Substitutions in a nanobody against an Acidimicrobiales FHA domain-containing protein

Target, an FHA domain-containing protein from Acidimicrobiales (possibly a single domain of it): MPATYSVVVDRSVDLDEVELDDLGVEQRLSSSHALVRTELTQSELYHDIKWRLPDGTSLFVGRLADTPKMKGQRPGSVAWSRRHVTAQDQE

Starting nanobody, numbered sequentially rather than by an antibody scheme: QVQLVESGGGLVQPGGSLRLSCAASGSDFRLFAAGWYRQAPGEQRESVASMTSTGSAFYADSVKGRFTISRDNAKNTVALQMNSLKPEDTAVYYCHAQVLIGGQFNKYWGQGTQVTVSS

In silico complex, binder last:
Amino acid sequence: MPATYSVVVDRSVDLDEVELDDLGVEQRLSSSHALVRTELTQSELYHDIKWRLPDGTSLFVGRLADTPKMKGQRPGSVAWSRRHVTAQDQE
Amino acid sequence: QVQLVESGGGLVQPGGSLRLSCAASGSDFRLFAAGWYRQAPGEQRESVASMTSTGSAFYADSVKGRFTISRDNAKNTVALQMNSLKPEDTAVYYCHAQVLIGGQFNKYWGQGTQVTVSS
């Protein structure tokens, strides 16, 4: 069951250097923040990304329940989130 | 409880090939991610190749184009095909894996297998 997750790393880590597109579809919000829509569970996503990161890197992974509000993110982020983050309980 | 057992090491001439295999065994587990590390005497252990849960592979610059990591999920094995071996590849090679057991992630190391590249 696919879901969309917010992925945040330490600001000292450049997430742009970490490949994520094999996990599903993804959108970079900043150099330390990405959204990932994946068939992986939250725990699987967390541990897969942790495996890709330097030891000791701070990592946050949280599921989005609804389309997030955002300002000042990379171009296309709002449109991407509307396409890939769906409120539960519709229909 | 999961065990990782490496095999396929040995003595080979420069330019030769070896294939290492790592078998994961235990009950009620899933092999999630895996990699190969190596350590020469007096050196720090270094990553050689790794494979993520989705099958993406990463290689150290010193082995790119010569080594290939692969996995067989049905057999719970991870392999390292090593071609065009050089004396500098001489080391103990260790399997390292991230394993899912009952919803919990754990990391394991194998005991290592010696690879010696010499005339």

Every structure and binding outcome described here comes from computation, not from experimental measurement.

Step 1. A34G+S53T+L100N altered all three binding loops. Ala34 in CDR1 grazed target Trp51, Ser53 in CDR2 hydrogen-bonded to target Asp48 through backbone and side chain, and Leu100 in CDR3 brushed target Glu44. The combination was computed to be strongly unfavorable, and the starting design remained the parent. No reliable complex emerged. Threonine's extra methyl may have crowded the Asp48 site, but the three effects could not be separated.

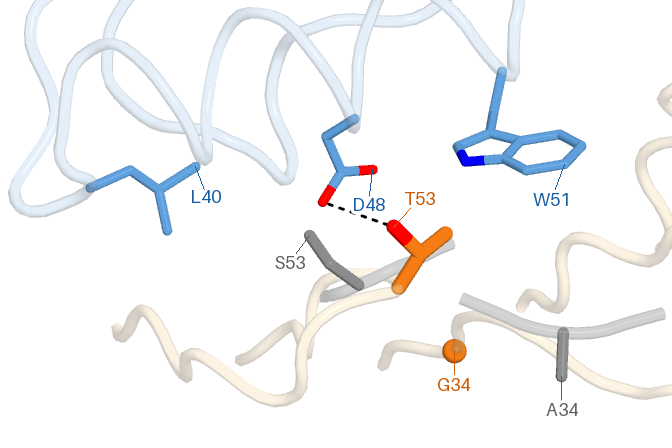
S53T and A34G near target Leu40, Asp48 and Trp51, with old side chains gray, new ones orange and target residues blue. Dashes in these pictures mark polar contacts in a single prediction; the text goes by what most predictions agree on, which may be fewer bonds.

Step 2. L100G+F105A shortened two CDR3 side chains. Leu100 only skimmed target Glu44, whereas Phe105 lay against Ser43, Glu44 and His47 on a target helix. Predicted affinity decreased sharply, and the pair was dropped. The variant had no dependable binding position. Losing the broad phenyl ring seemed the likelier cause, although glycine could also have loosened the loop.

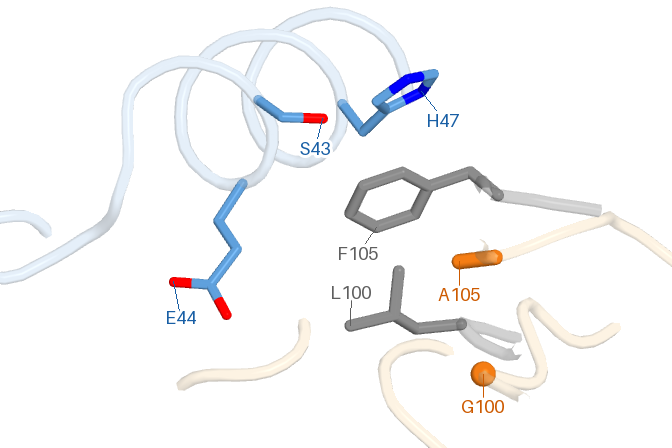
F105A and L100G, overlaid on the parent's pose, with target Ser43, Glu44 and His47.

Step 3. In F32I+A33V+L100H, the CDR1 residues Phe32 and Ala33 became branched and Leu100 became histidine. Phe32 had covered target Glu44, His47 and Asp48, Ala33 had rested on target Trp51, and Leu100 had lightly met Glu44. This set was computed to be highly unfavorable and was discarded. Its placement was uncertain, perhaps because branched side chains fitted poorly where a flat ring and a methyl group had been.

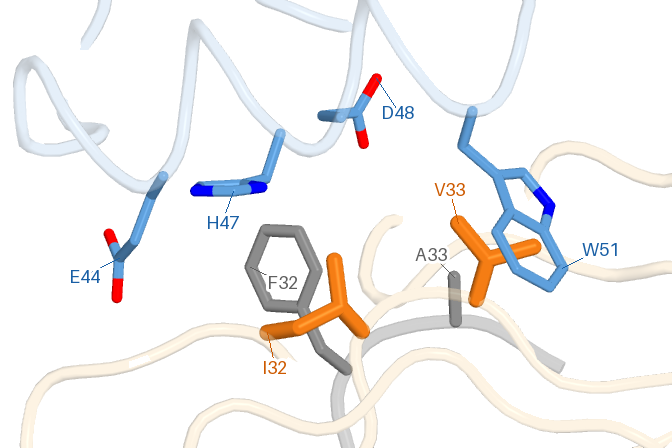
F32I and A33V, overlaid on the parent's pose, with target Glu44, His47, Asp48 and Trp51.

Step 4. T52A trimmed a CDR2 threonine that leaned against target Arg52. Predicted affinity increased, and the variant became the parent. Ala52 made only light contact with target Asp48, Trp51 and Arg52, but the binder's Thr54 now nestled against target Asp22. In this background, the smaller side chain may have let the loop settle closer.

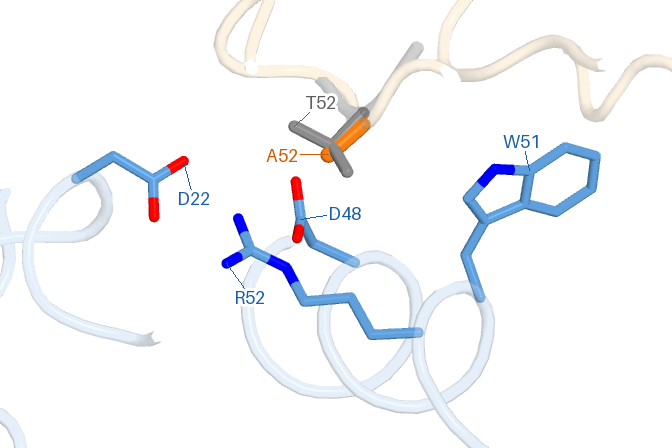
T52A with target Asp22, Asp48, Trp51 and Arg52.

Step 5. A34L enlarged the CDR1 alanine at the edge of target Trp51. The substitution was computed to be very unfavorable, so the parent stood. No convincing pose was found. This position usually points into a nanobody's core, so leucine may have displaced the loop instead of adding useful contact.

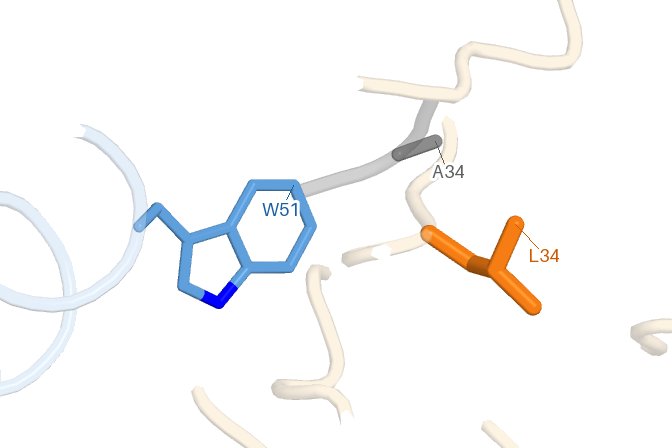
A34L beside target Trp51.

Step 6. A33Y+M51W introduced large aromatics at Ala33, which sat against target Trp51, and at CDR2 Met51, which scarcely reached it. Predicted affinity decreased steeply, and neither was kept. The binder could not be placed with confidence. Aromatic rings can stack with tryptophan, but here one or both probably lacked room.

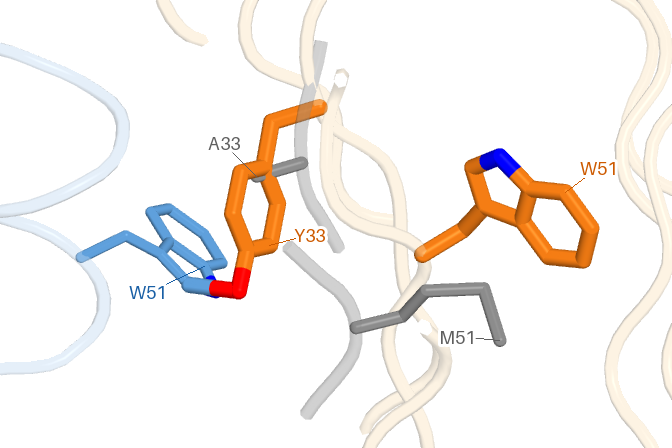
A33Y and M51W around target Trp51.

Step 7. K107E reversed the charge of a CDR3 lysine lying close to the similarly positive target Lys50. The reversal was computed to be strongly unfavorable, leaving the parent unchanged. Glu107 formed no lasting contact with the target, so the salt bridge one might expect was absent in this background. The contacts did not explain the size of the loss.

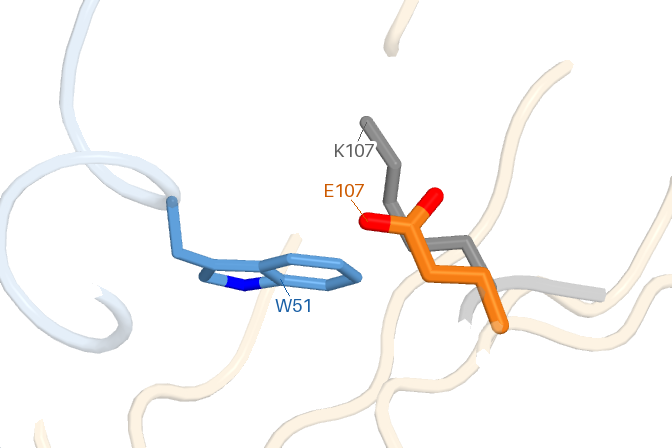
K107E shown with target Trp51.

Step 8. S53G removed the side chain of the CDR2 serine whose hydroxyl and backbone both hydrogen-bonded to target Asp48. A large decrease in predicted affinity followed, and serine was retained. Gly53 kept only the backbone bond. The binder's Ser50 and Gln98 gained hydrogen bonds to target Trp51, while its Phe58 lost contact with target Glu19. The new bonds apparently could not make up for a hydroxyl well placed against a carboxylate, and glycine may also have made the loop floppier.

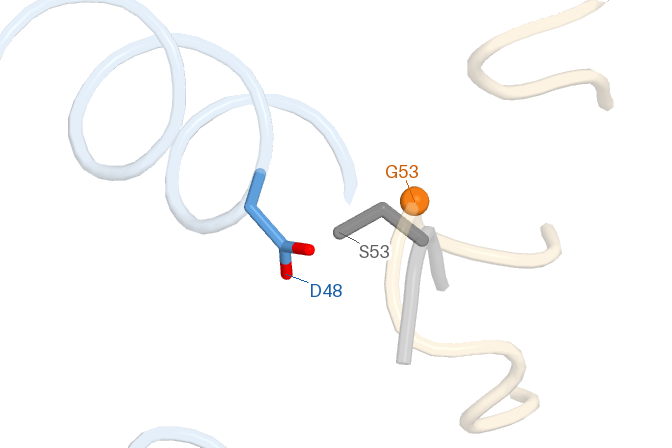
S53G beside target Asp48.

Step 9. S56L+Q98E changed CDR2 Ser56, which touched and hydrogen-bonded to target Asp22, and CDR3 Gln98, which hydrogen-bonded to target His47 and lay against His47 and Trp51. The pair was computed to be favorable and defined the next parent. Leu56 rested against target Glu19. Glu98 preserved the glutamine's contacts, adding a hydrogen bond to Trp51 and a salt bridge with target Lys50. Elsewhere, binder Tyr37 bonded to target Asp55 and binder Ser50 to the Trp51 backbone, while Phe58 left Glu19. Adding a complementary charge without changing shape was a plausible source of the gain, though leucine could have shared the credit.

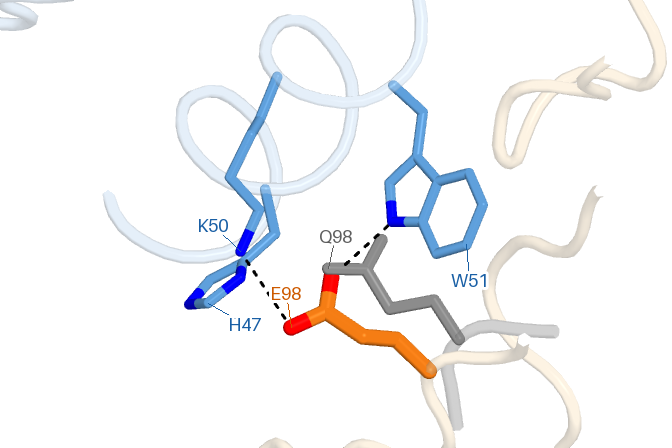
Q98E with target His47, Lys50 and Trp51.

Step 10. E98Q+F105Y neutralized Glu98, which engaged target His47, Lys50 and Trp51, and added a hydroxyl to Phe105, which spanned target Ser43, Glu44 and His47. Predicted affinity decreased, and the parent was kept. Gln98 still touched Trp51 but lacked the salt bridge and hydrogen bonds, and Tyr105 contacted only His47. Binder Tyr37 also lost target Asp55, although binder Lys107 gained contact with Trp51. Either the missing charge or the reduced ring contact could have been responsible.

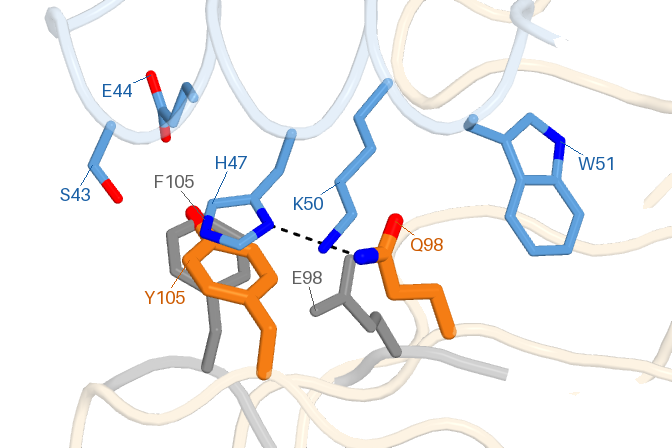
E98Q and F105Y with target Ser43, Glu44, His47, Lys50 and Trp51.

Step 11. F32M+F58L+A97D replaced Phe32, lying over target Glu44, His47 and Asp48; CDR2 Phe58, against target Arg52; and CDR3 Ala97, marginally touching target Trp51. Together they were computed to be highly unfavorable and were set aside. No trustworthy arrangement of the complex was obtained. Flexible methionine may have been a poor stand-in for the ring at 32, or aspartate may have buried a charge at the base of CDR3.

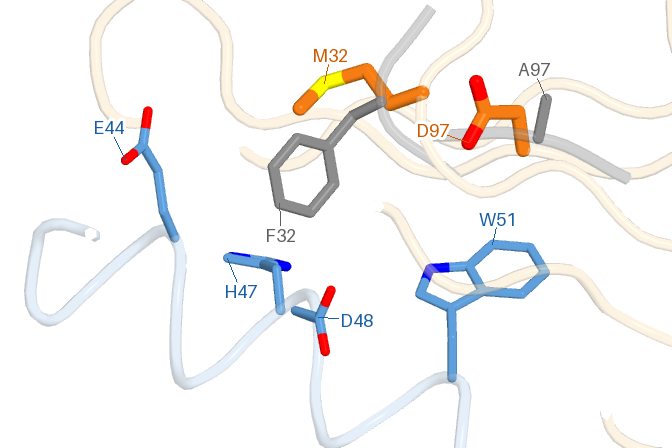
F32M and A97D, overlaid on the parent's pose, with target Glu44, His47, Asp48 and Trp51.

Step 12. S50P+F58L+K107E involved CDR2 Ser50, which touched target Trp51 and hydrogen-bonded to its backbone; Phe58, against target Arg52; and Lys107, near the like charge of target Lys50. Predicted affinity increased, and all three were carried forward. Pro50 gave up the hydrogen bond but kept a nonpolar surface against Trp51, Leu58 maintained the Arg52 contact, and Glu107 formed a salt bridge with Lys50. Binder Tyr37 no longer reached target Asp55. Since K107E alone had been unfavorable in step 7, its pairing here probably depended on the substitutions made since then or alongside it. None could be credited individually.

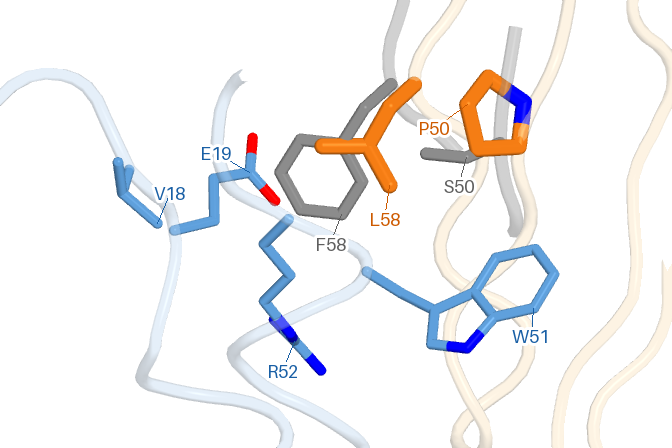
F58L and S50P with target Val18, Glu19, Trp51 and Arg52.

Step 13. A33I+G35L+T54I placed bulky hydrophobic residues in CDR1 and CDR2. Ala33 had rested on target Trp51, Gly35 had just reached it, and Thr54 had hydrogen-bonded to target Asp22 and Arg52. The set was computed to be very unfavorable and went no further. The binding mode became unclear. Crowding around the tryptophan and loss of the threonine hydroxyl were both reasonable explanations.

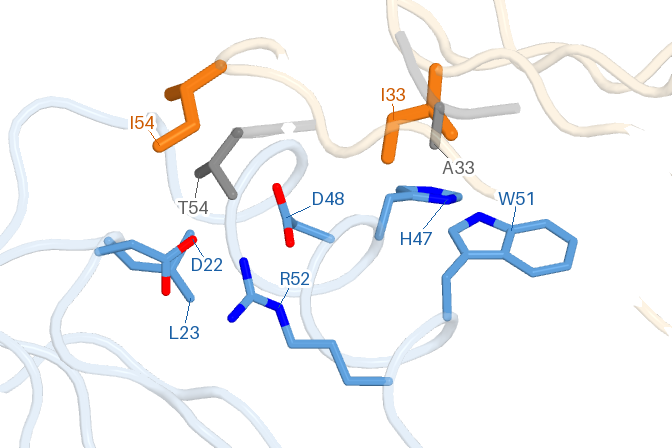
T54I and A33I with target Asp22, Leu23, His47, Asp48, Trp51 and Arg52.

Step 14. A52G+L56F modified two CDR2 residues: Ala52, by now settled against target Arg52, and Leu56, against target Glu19 and Arg52. Predicted affinity decreased markedly, so the parent stayed. Phe56 contacted the same residues as leucine, but Gly52 lost Arg52 and only grazed target Asp48 and Trp51. Binder Ser53 and Thr54 also sat less snugly against Asp48 and Asp22, respectively. Glycine's flexibility or the larger ring may have unseated the loop.

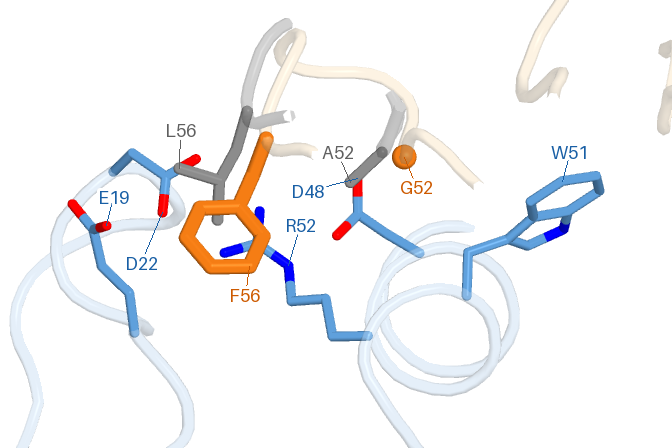
L56F and A52G with target Glu19, Asp22, Asp48, Trp51 and Arg52.

Step 15. A52T restored the original threonine where Ala52 met target Arg52. The reversion was computed to be roughly neutral, and alanine remained in the parent. Thr52 held the Arg52 contact, though Ser53 and Thr54 lost their close packing with target Asp48 and Asp22. Alanine's advantage in step 4 thus seemed to depend on the surrounding sequence.

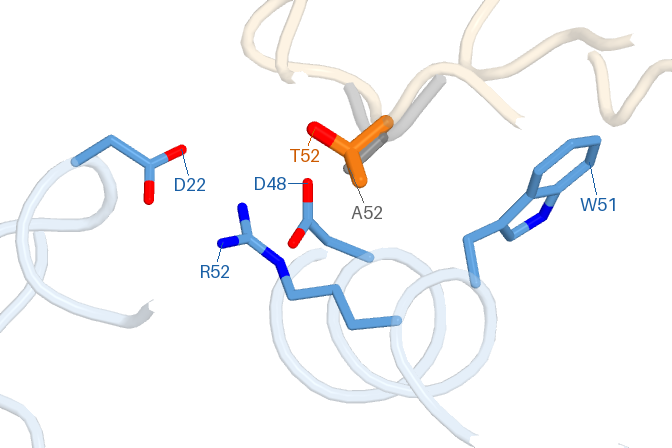
A52T with target Asp22, Asp48, Trp51 and Arg52.

Step 16. F105N put a small polar amide in place of the CDR3 ring covering target Ser43, Glu44 and His47. Predicted affinity decreased greatly, and phenylalanine was kept. The complex had no well-defined pose. This single substitution isolated position 105 and suggested that even a polar stretch of helix can need a broad nonpolar partner, consistent with steps 2 and 10.

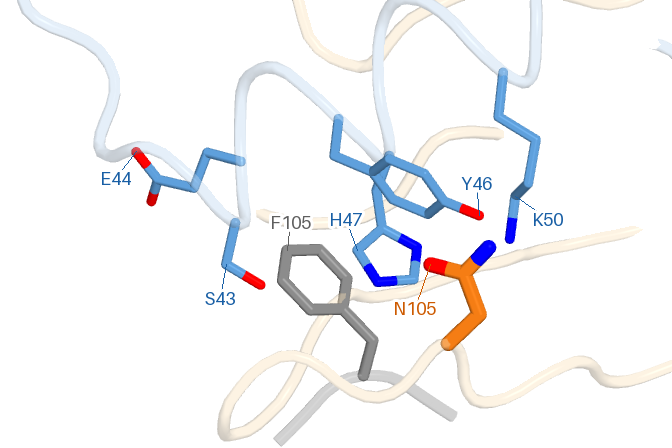
F105N, overlaid on the parent's pose, with target Ser43, Glu44, Tyr46, His47 and Lys50.

Step 17. R30N exchanged the CDR1 arginine that formed a salt bridge with target Glu44. Predicted affinity was essentially unchanged, and the parent was retained. Asn30 had no persistent target contact. The bridge apparently contributed little, as often happens when water competes for exposed charges.

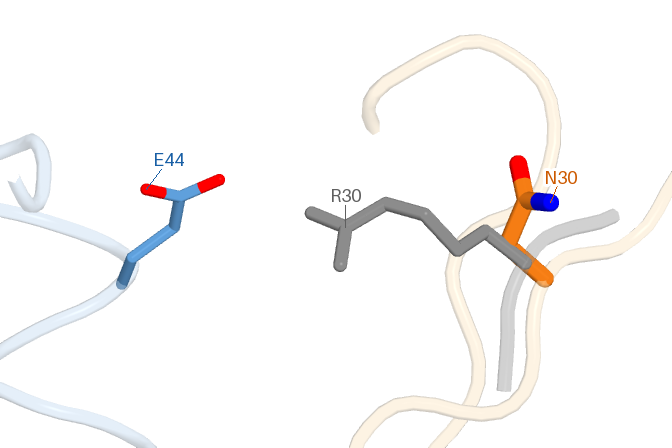
R30N near target Glu44.

Step 18. F32L+A34G+F105H replaced Phe32, on target Glu44, His47 and Asp48; Ala34, at the fringe of target Trp51; and Phe105, on target Ser43, Glu44 and His47. The trio was computed to be strongly unfavorable and was not adopted. No credible docking remained. Leucine lacks a flat face and histidine is smaller and more polar than phenylalanine, so coverage of the helix probably suffered, though Gly34 may also have contributed.

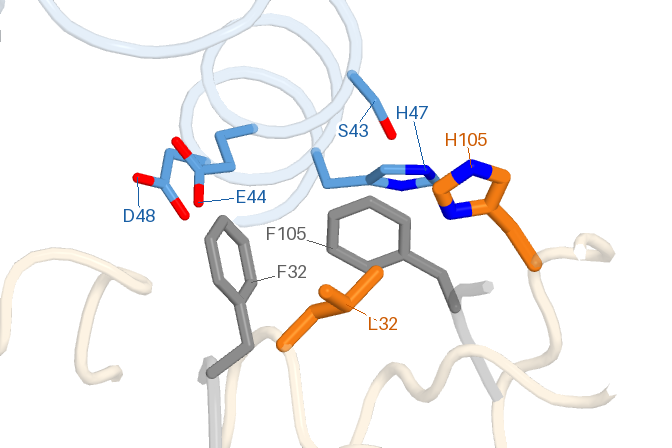
F105H and F32L with target Ser43, Glu44, His47 and Asp48.

The best design was the parent from step 12, carrying S50P+T52A+S56L+F58L+Q98E+K107E. Its modelled interface was confident, and its predicted affinity was far above that of the starting nanobody.

Final sequence: QVQLVESGGGLVQPGGSLRLSCAASGSDFRLFAAGWYRQAPGEQRESVAPMASTGLALYADSVKGRFTISRDNAKNTVALQMNSLKPEDTAVYYCHAEVLIGGQFNEYWGQGTQVTVSS

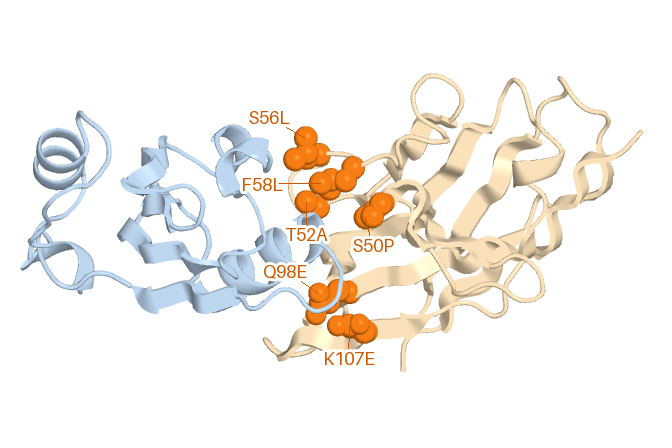
The final complex, with the target pale blue, the binder pale orange and side chains that differ from the start as orange spheres.

For this target, the predictions favored phenylalanines at binder positions 32 and 105, covering the helix around target Glu44 and His47, with the more direct evidence for Phe105. Target Trp51 was best met by compact Ala33 and Pro50, together with the binder's His96 and Glu98. In CDR2, the preferred design used the Ser53 hydroxyl for target Asp48, the Thr54 hydroxyl for target Asp22 and Arg52, and leucines at 56 and 58 along Arg52. Alanine or threonine served at binder position 52 in the final background. Glutamates at 98 and 107 complemented target Lys50, although Glu107 paired with it only in the later context, while the salt bridge from binder Arg30 appeared dispensable.

The predictions argued against removing the Phe105 ring or the Ser53 hydroxyl, putting leucine at 34, and assuming that a charge reversal alone would create a salt bridge. Replacing Phe32, adding bulk at 33, 35 or 51, and introducing glycine at 34 or 52 also looked risky, though these were tested only in combinations.